Side-chain replacements in a minibinder against protocatechuate 3,4-dioxygenase subunit alpha

The target was protocatechuate 3,4-dioxygenase subunit alpha.

Target sequence: MSERLGLTPAQTVGPYLHIGLRWPDGPYVVPQGTPGAFWIRGRIVDGAGQPVVDALVESWQADPDGRFDHPDDPRGARPASVPGFRGFGRSETDAAGEYALLTVKPGPLPTPDGGTEAPHLTLSVFARGLLHRLVTRIYFPDEPAANAADTVLAGVDADRRDTLLATPAPDGLRFDIRLQGDHETVFFAV

Starting binder sequence: RYYQLPYTYEMLMFIQGQIKVTRRRLAELDPDDEEDRDAWDFFMWLLEILLADRAKTKRELAR

Predicted starting complex, target first:
Amino acid sequence: MSERLGLTPAQTVGPYLHIGLRWPDGPYVVPQGTPGAFWIRGRIVDGAGQPVVDALVESWQADPDGRFDHPDDPRGARPASVPGFRGFGRSETDAAGEYALLTVKPGPLPTPDGGTEAPHLTLSVFARGLLHRLVTRIYFPDEPAANAADTVLAGVDADRRDTLLATPAPDGLRFDIRLQGDHETVFFAV
Amino acid sequence: RYYQLPYTYEMLMFIQGQIKVTRRRLAELDPDDEEDRDAWDFFMWLLEILLADRAKTKRELAR
Repeated sequence: MSERLGLTPAQTVGPYLHIGLRWPDGPYVVPQGTPGAFWIRGRIVDGAGQPVVDALVESWQADPDGRFDHPDDPRGARPASVPGFRGFGRSETDAAGEYALLTVKPGPLPTPDGGTEAPHLTLSVFARGLLHRLVTRIYFPDEPAANAADTVLAGVDADRRDTLLATPAPDGLRFDIRLQGDHETVFFAV
Repeated sequence: RYYQLPYTYEMLMFIQGQIKVTRRRLAELDPDDEEDRDAWDFFMWLLEILLADRAKTKRELAR
């Protein structure tokens, strides 16, 4: 079986995604006004450099202590200490191809081998014309030691690692996503 | 070009969270309402993929 080829609603997803984005608090991983909160913003562009409108960005992250509030967390479920933390956000792109998510910095995560993954968010991107969802990660620029020790980043070709690194912006961070081309963002199989 | 994410408890939590939100969205939609049908089809398709990903991840974690 071709796992992700030739049969998905994703080929017609663009107009349909706006119907699924009617959640009032979609981009807010935390409520506005949360201490320590910042925006992650970015533009999604195609191989010709044109904005990708009506795309959907979905984010997932641990809380600031590196915990998930889920029974399958081997350390047990625990509500985050940040009031209103959801651990996820959804943002469609606007006419300029821009998305935005309001969040707090996740803590690092233990690995099964006793190591630690650097703080990061996992993103899913859905857009008109894509045959499957795209998955990428956002790593933080103020974590050079943790990033250098992260085995996922170590497995990415060195000249492409910077596509996974957010950059500073006045109200938080910027993370642009390039679907094709010389500076294509690194995407992952799940 | 895709790189494989490692099979970890974080990956399992990522998939479980996506399933939970996807199921909640489906519960808000009426598949018999023409205005909801396209969104319903999209989230049902996504749910199928997520359940397969979860099953694969659980198998790899148990090895």

All structures and binding effects described here were inferred by computation, and none was observed experimentally.

Trial 1. V21W, in the binder's first helix, improved predicted binding over the starting design. Valine had rested against target W23, W60 and F88; tryptophan kept W60 and F88 and reached R86 in place of W23. Elsewhere, binder F43 met target R90 and binder D53 met target V190. The broad indole ring probably covered this largely aromatic patch better than a short, branched side chain could. The replacement was carried forward.

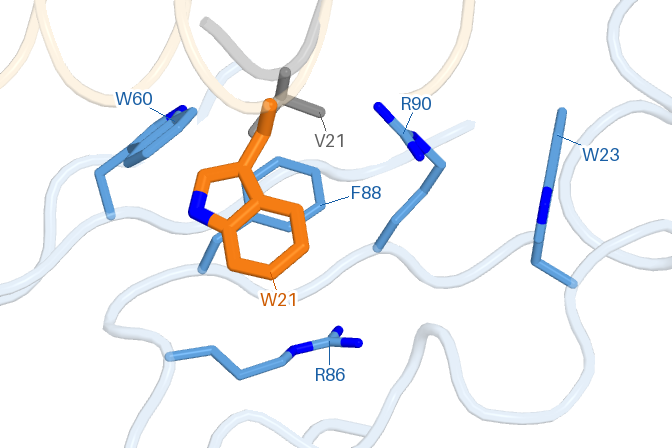
V21W with target W23, W60, R86, F88 and R90, showing the old side chain in gray, the new one in orange and target residues in blue. The close-ups each come from a single predicted structure, whose polar contacts are dashed; some don't hold up in repeat predictions, and the text doesn't count them.

Trial 2. R1Y, Q4L and R25Y together left predicted binding unchanged from the best design so far. In the binder's opening loop, Y1 made a backbone hydrogen bond with target E184, while L4 lost glutamine's bond to the backbone of target A189. In the first helix, Y25 kept target W23 and exchanged an approach between like charges for a hydrogen bond to target R86 and contact with R90 and F88. Gains and losses may have cancelled, and none of the three was kept.

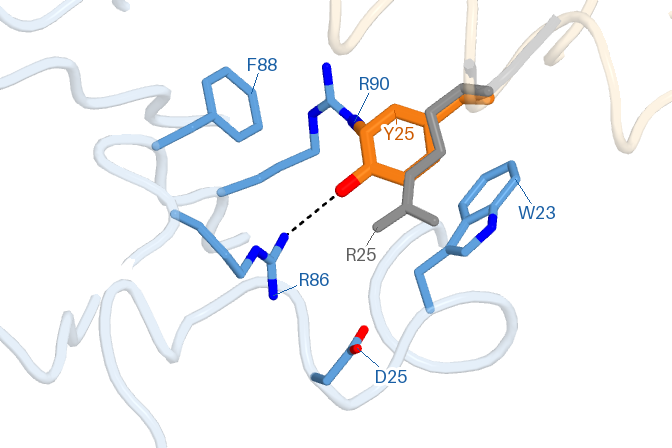
R25Y beside target W23, D25, R86, F88 and R90.

Trial 3. With L5R in the opening loop, predicted affinity fell sharply. Leucine had lain against target V152 and F188 while its backbone hydrogen-bonded to that of A189. Arginine still touched F188 and A189 but lost V152 and the backbone bond. Binder Q4 also let go of target A189, and binder Y3 of target G155. A charged side chain in this nonpolar site apparently loosened the surrounding loop, and leucine was retained.

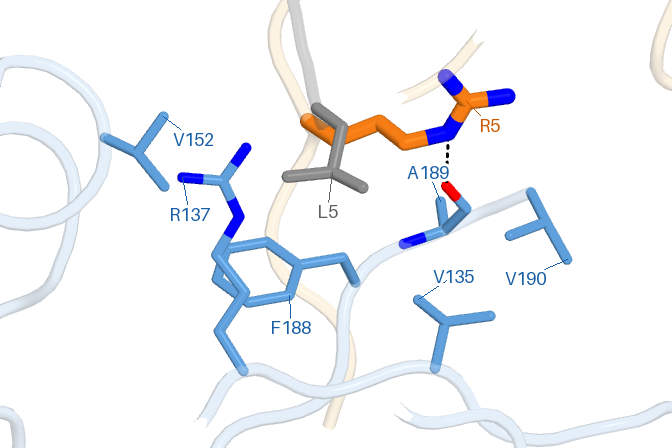
L5R among target V135, R137, V152, F188, A189 and V190.

Trial 4. D41I, in the second helix, made no appreciable difference to predicted affinity. Aspartate had no stable partner, and isoleucine only grazed target P9, although binder D38 gained contact with target P15. The position seemed too peripheral for a hydrophobic side chain to bury much surface, and the replacement was dropped.

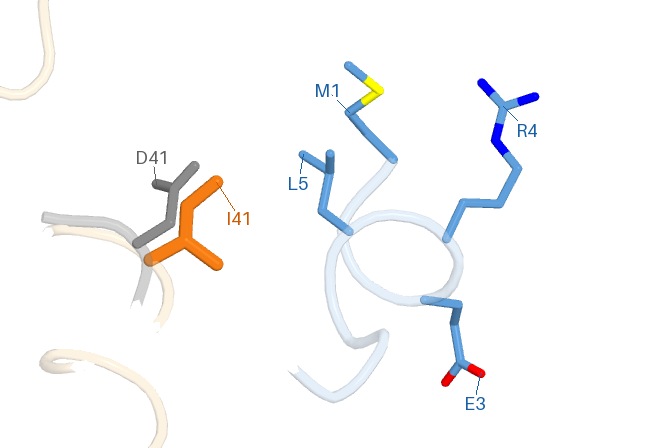
D41I with target M1, E3, R4 and L5.

Trial 5. The variant carrying G17E in the first helix was predicted to bind better. Glycine had only brushed target W60, whereas glutamate lay against W60, H70 and F88 and hydrogen-bonded to H70. The binder shifted, and its E10 gained contact with target H120, a hydrogen bond to T122 and a backbone bond with W60. Binder E28, F43 and D53 lost target W23, R90 and V190, respectively. Filling the space beside glycine, steadying the helix and reseating E10 could each have contributed. G17E joined V21W in the best design so far.

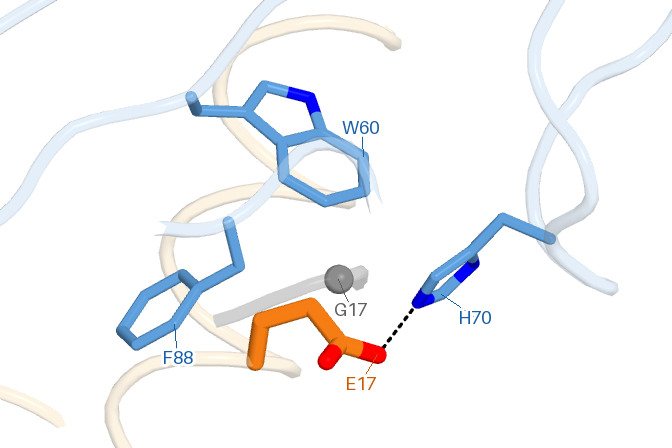
G17E next to target W60, H70 and F88.

Trial 6. Predicted binding was unchanged by A39D in the second helix. Alanine had made no lasting contact, and aspartate formed a salt bridge with target R128. Such a pair may do little more than repay the cost of drawing both charges away from water. The variant was set aside.

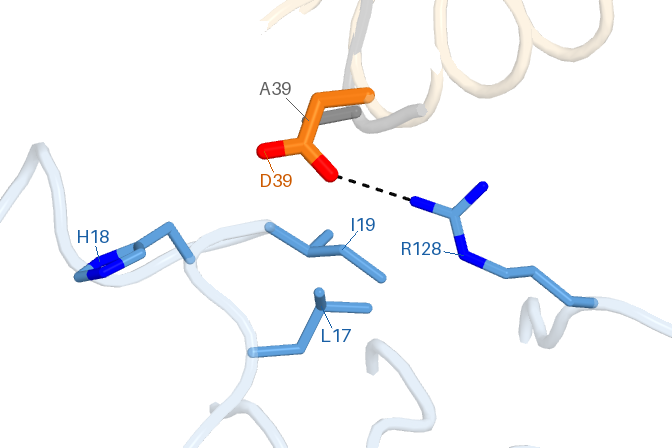
A39D with target L17, H18, I19 and R128.

Trial 7. After D36E, also in the second helix, predicted affinity held level. Neither acid engaged the target consistently, which fitted the outcome. Elsewhere, binder R1 paired with target D157 and binder W45 met target F126, while binder W21 lost target R86. Aspartate stayed.

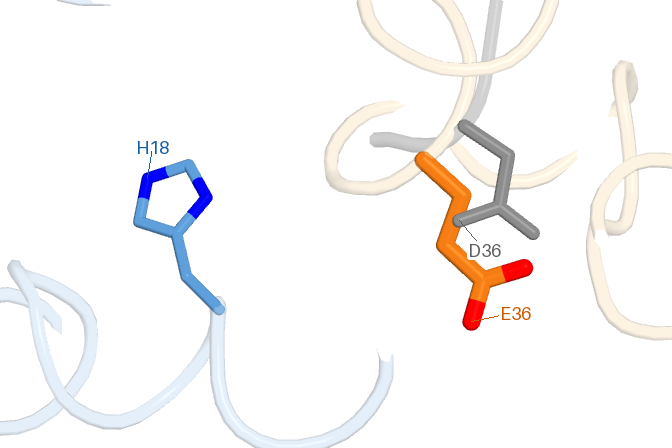
D36E shown with target H18.

Trial 8. The E35Y variant was expected to be neither a stronger nor a weaker binder. Glutamate at this second-helix position had no regular partner, and tyrosine merely skimmed target T12, probably leaving most of its ring exposed. Binder E10 lost target L109, and binder W21 lost target R86. The replacement was not adopted.

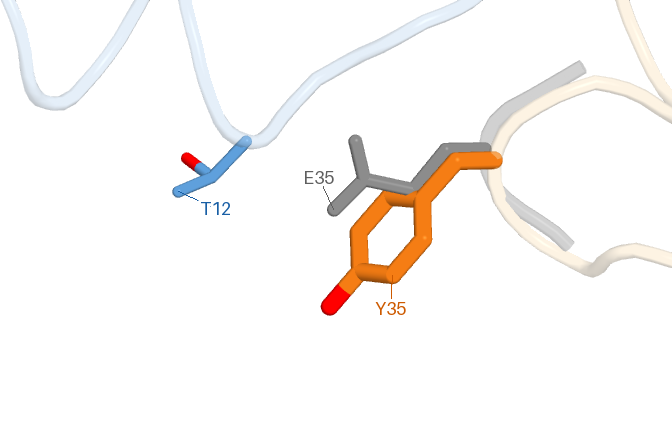
E35Y shown with target T12.

Trial 9. T22W, in the first helix, left predicted affinity about where it was. Threonine's hydrogen bond to target R90 gave way to contact with target L56 and a hydrogen bond to E58, while binder W21 parted from target R86. The larger residue appeared to trade one set of interactions for another of similar worth, and threonine remained.

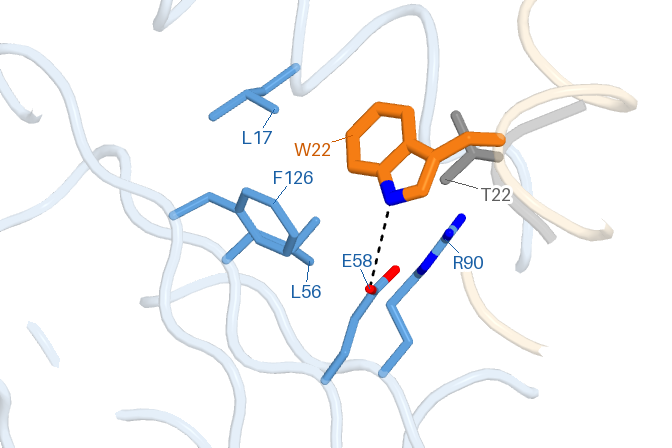
T22W among target L17, L56, E58, R90 and F126.

Trial 10. Y9P, R25T and A39D were made together, and predicted affinity rose. Proline kept tyrosine's contact with target P74 at the start of the first helix, where its rigid ring is generally well tolerated. T25 kept target W23, gave up L21 and hydrogen-bonded to R90, removing a positive charge from that arginine's neighbourhood. D39 touched target L17 and formed a salt bridge with R128. Binder L29 and D36 also engaged target R22, and binder F42 reached target L56, while hydrogen bonds from binder E10 to target W60 and binder T22 to target R90 disappeared. A39D alone had been neutral, so the gain presumably needed one or both of the others. All three were carried forward.

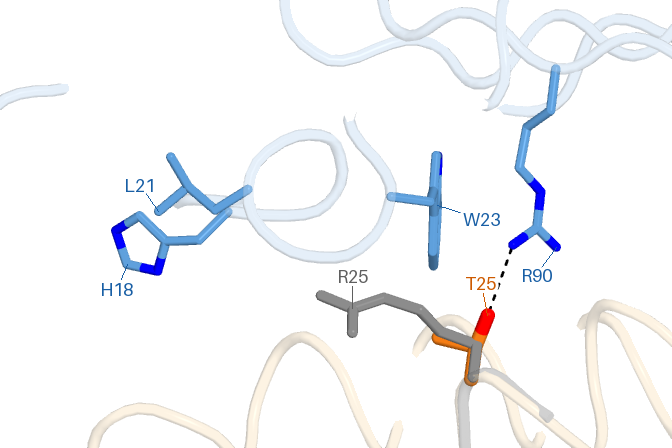
R25T beside target H18, L21, W23 and R90.

Trial 11. With D38E in the second helix, the design was predicted to bind about as well as the best design so far. Both residues made a backbone hydrogen bond with target R128, an interaction that seemed indifferent to side-chain length. Binder E10 lost contact with target L109, and the replacement was not kept.

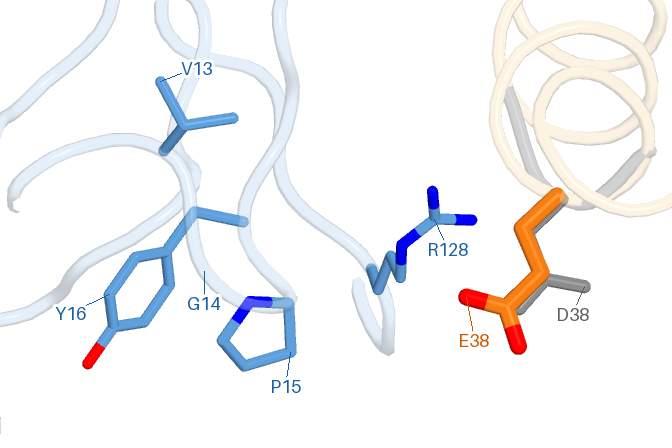
D38E with target V13, G14, P15, Y16 and R128.

Trial 12. W45M had no clear effect on predicted binding. Tryptophan and methionine both leaned on target F126 from the second helix, suggesting that a flexible nonpolar chain served this contact as well as a large ring. Tryptophan was retained.

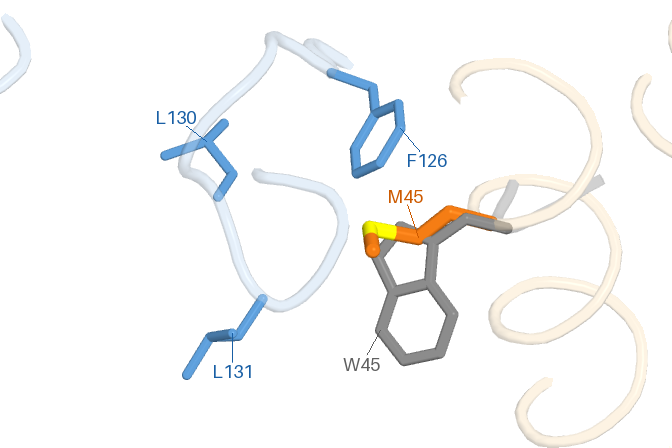
W45M near target F126, L130 and L131.

Trial 13. Predicted affinity neither rose nor fell appreciably with P9F. Phenylalanine touched target P74, as proline and tyrosine had. Binder E10 regained its backbone bond with target W60, and binder F43 lost target I19. Position 9 thus appeared to have no strict need for proline, which nevertheless stayed.

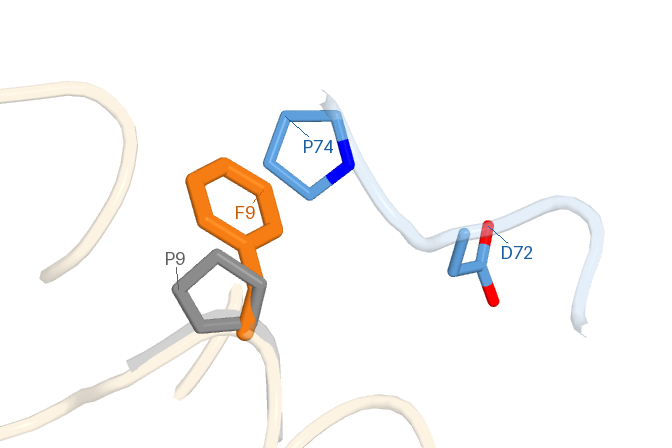
P9F beside target D72 and P74.

Trial 14. Combining Y3R, F14W and F42D reduced predicted binding. In the loop, R3 kept target G155 and the backbone bond to A189 but lost tyrosine's contacts with V156, D157, V186 and F188. In the first helix, W14 gained target V135 and lost E58 and S59, while nearby binder E10 lost its packing against target H120, its hydrogen bond to T122 and its salt bridge with R137. In the second helix, D42 offered only a salt bridge to target R128, where phenylalanine had covered L17, L56, F126, A127 and R128. Lost aromatic packing and the disturbance of E10 were both plausible causes, but no single replacement could be blamed. All were discarded.

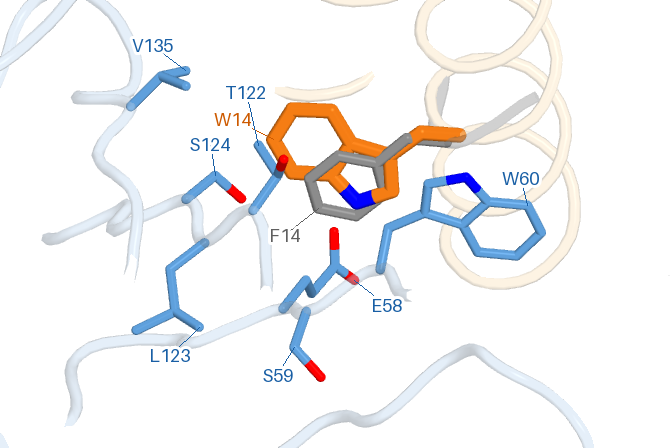
F14W among target E58, S59, W60, T122, L123, S124 and V135.

Trial 15. L50Y, in the second helix, left predicted binding essentially unchanged. Tyrosine preserved leucine's contact with target R133 and added a hydrogen bond to target E58. Binder Q18 gained a hydrogen bond to target R133, and binder E10 a backbone bond with target W60. The added contacts did not explain the flat result, and leucine remained.

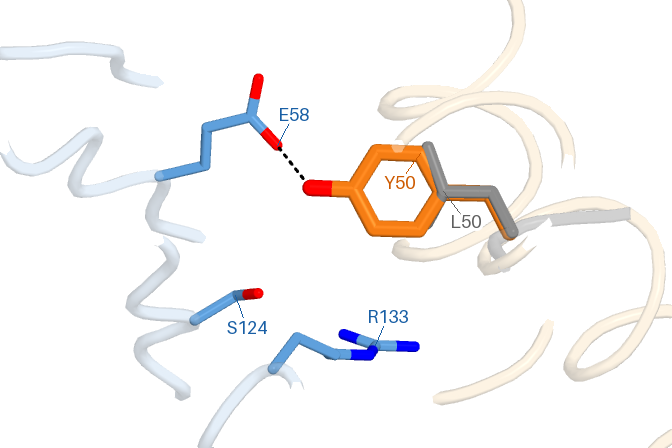
L50Y with target E58, S124 and R133.

Trial 16. The K56R variant was expected to bind much like the best design so far. From late in the second helix, either basic side chain hydrogen-bonded to the backbone of target V190, so the two seemed interchangeable. Binder L29 lost target R22 at no evident cost. Lysine was kept.

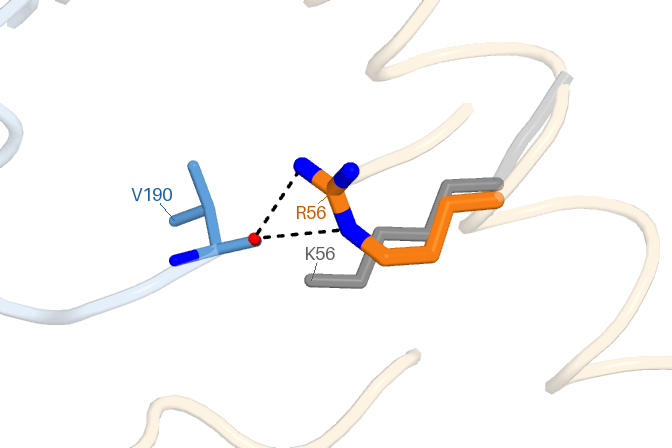
K56R next to target V190.

Trial 17. Q16F, E28D and D36L jointly produced no real change in predicted affinity. F16 stayed against target H70 but lacked glutamine's hydrogen bond to D72. D28 grazed target W23 where glutamate had grazed R22, and L36 gave up the salt bridge with target R22. Binder L12 and L29 also lost target D72 and R22, respectively. These interactions may have been minor, although offsetting effects could not be excluded. None of the replacements was retained.

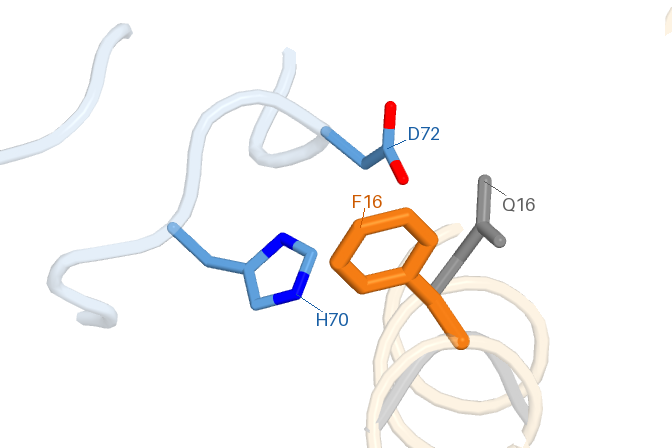
Q16F beside target H70 and D72.

Trial 18. With F14Y, the design was predicted to bind worse. Phenylalanine had been surrounded by target E58, S59, W60, F88, T122, L123 and S124. Tyrosine kept much of this packing and hydrogen-bonded to the backbones of E58 and S124 and to the S124 side chain. Binder E10, however, lost its packing against target H120 and its salt bridge with R137, as it had in the variant containing F14W. The new bonds may not have compensated for burying a hydroxyl and disturbing E10 one helical turn away. Phenylalanine stayed.

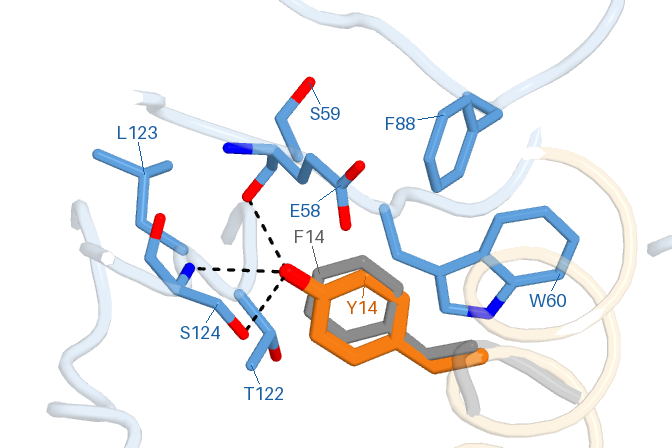
F14Y among target E58, S59, W60, F88, T122, L123 and S124.

The best design overall was that of trial 10, which carried Y9P, G17E, V21W, R25T and A39D. It was expected to be a far stronger binder than the starting design, and its interface was modelled with confidence.

Final binder sequence: RYYQLPYTPEMLMFIQEQIKWTRRTLAELDPDDEEDRDDWDFFMWLLEILLADRAKTKRELAR

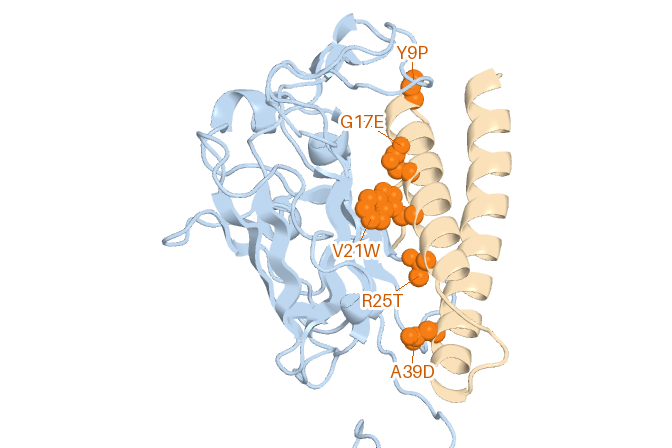
The whole final complex, with the target in pale blue, the binder in pale orange and side chains that differ from the start as orange spheres.

Against this target, the predictions favored a first helix fitted closely to the aromatic surface around target W60, H70 and F88. That meant phenylalanine at binder position 14, glutamate over glycine at 17 and tryptophan over valine at 21, each supported by a single replacement. They also appeared to favor an acidic binder E10 seated against target H120, T122 and R137. In the opening loop, they favored nonpolar leucine at 5 against target V152 and F188, with backbone pairing to A189.

Evidence from grouped replacements was less direct. It was consistent with aromatic side chains at binder position 3, near target V186 and F188, and at binder position 42, near target L17 and F126, and it supported binder P9, T25 and D39 as a set. The predictions disfavored arginine at 5, a ring hydroxyl at 14, and charged residues at 3 and 42 combined with a larger ring at 14. They gave no reward for extra bulk at peripheral binder positions 35 and 41, and an added hydrogen bond or salt bridge did not reliably raise predicted affinity.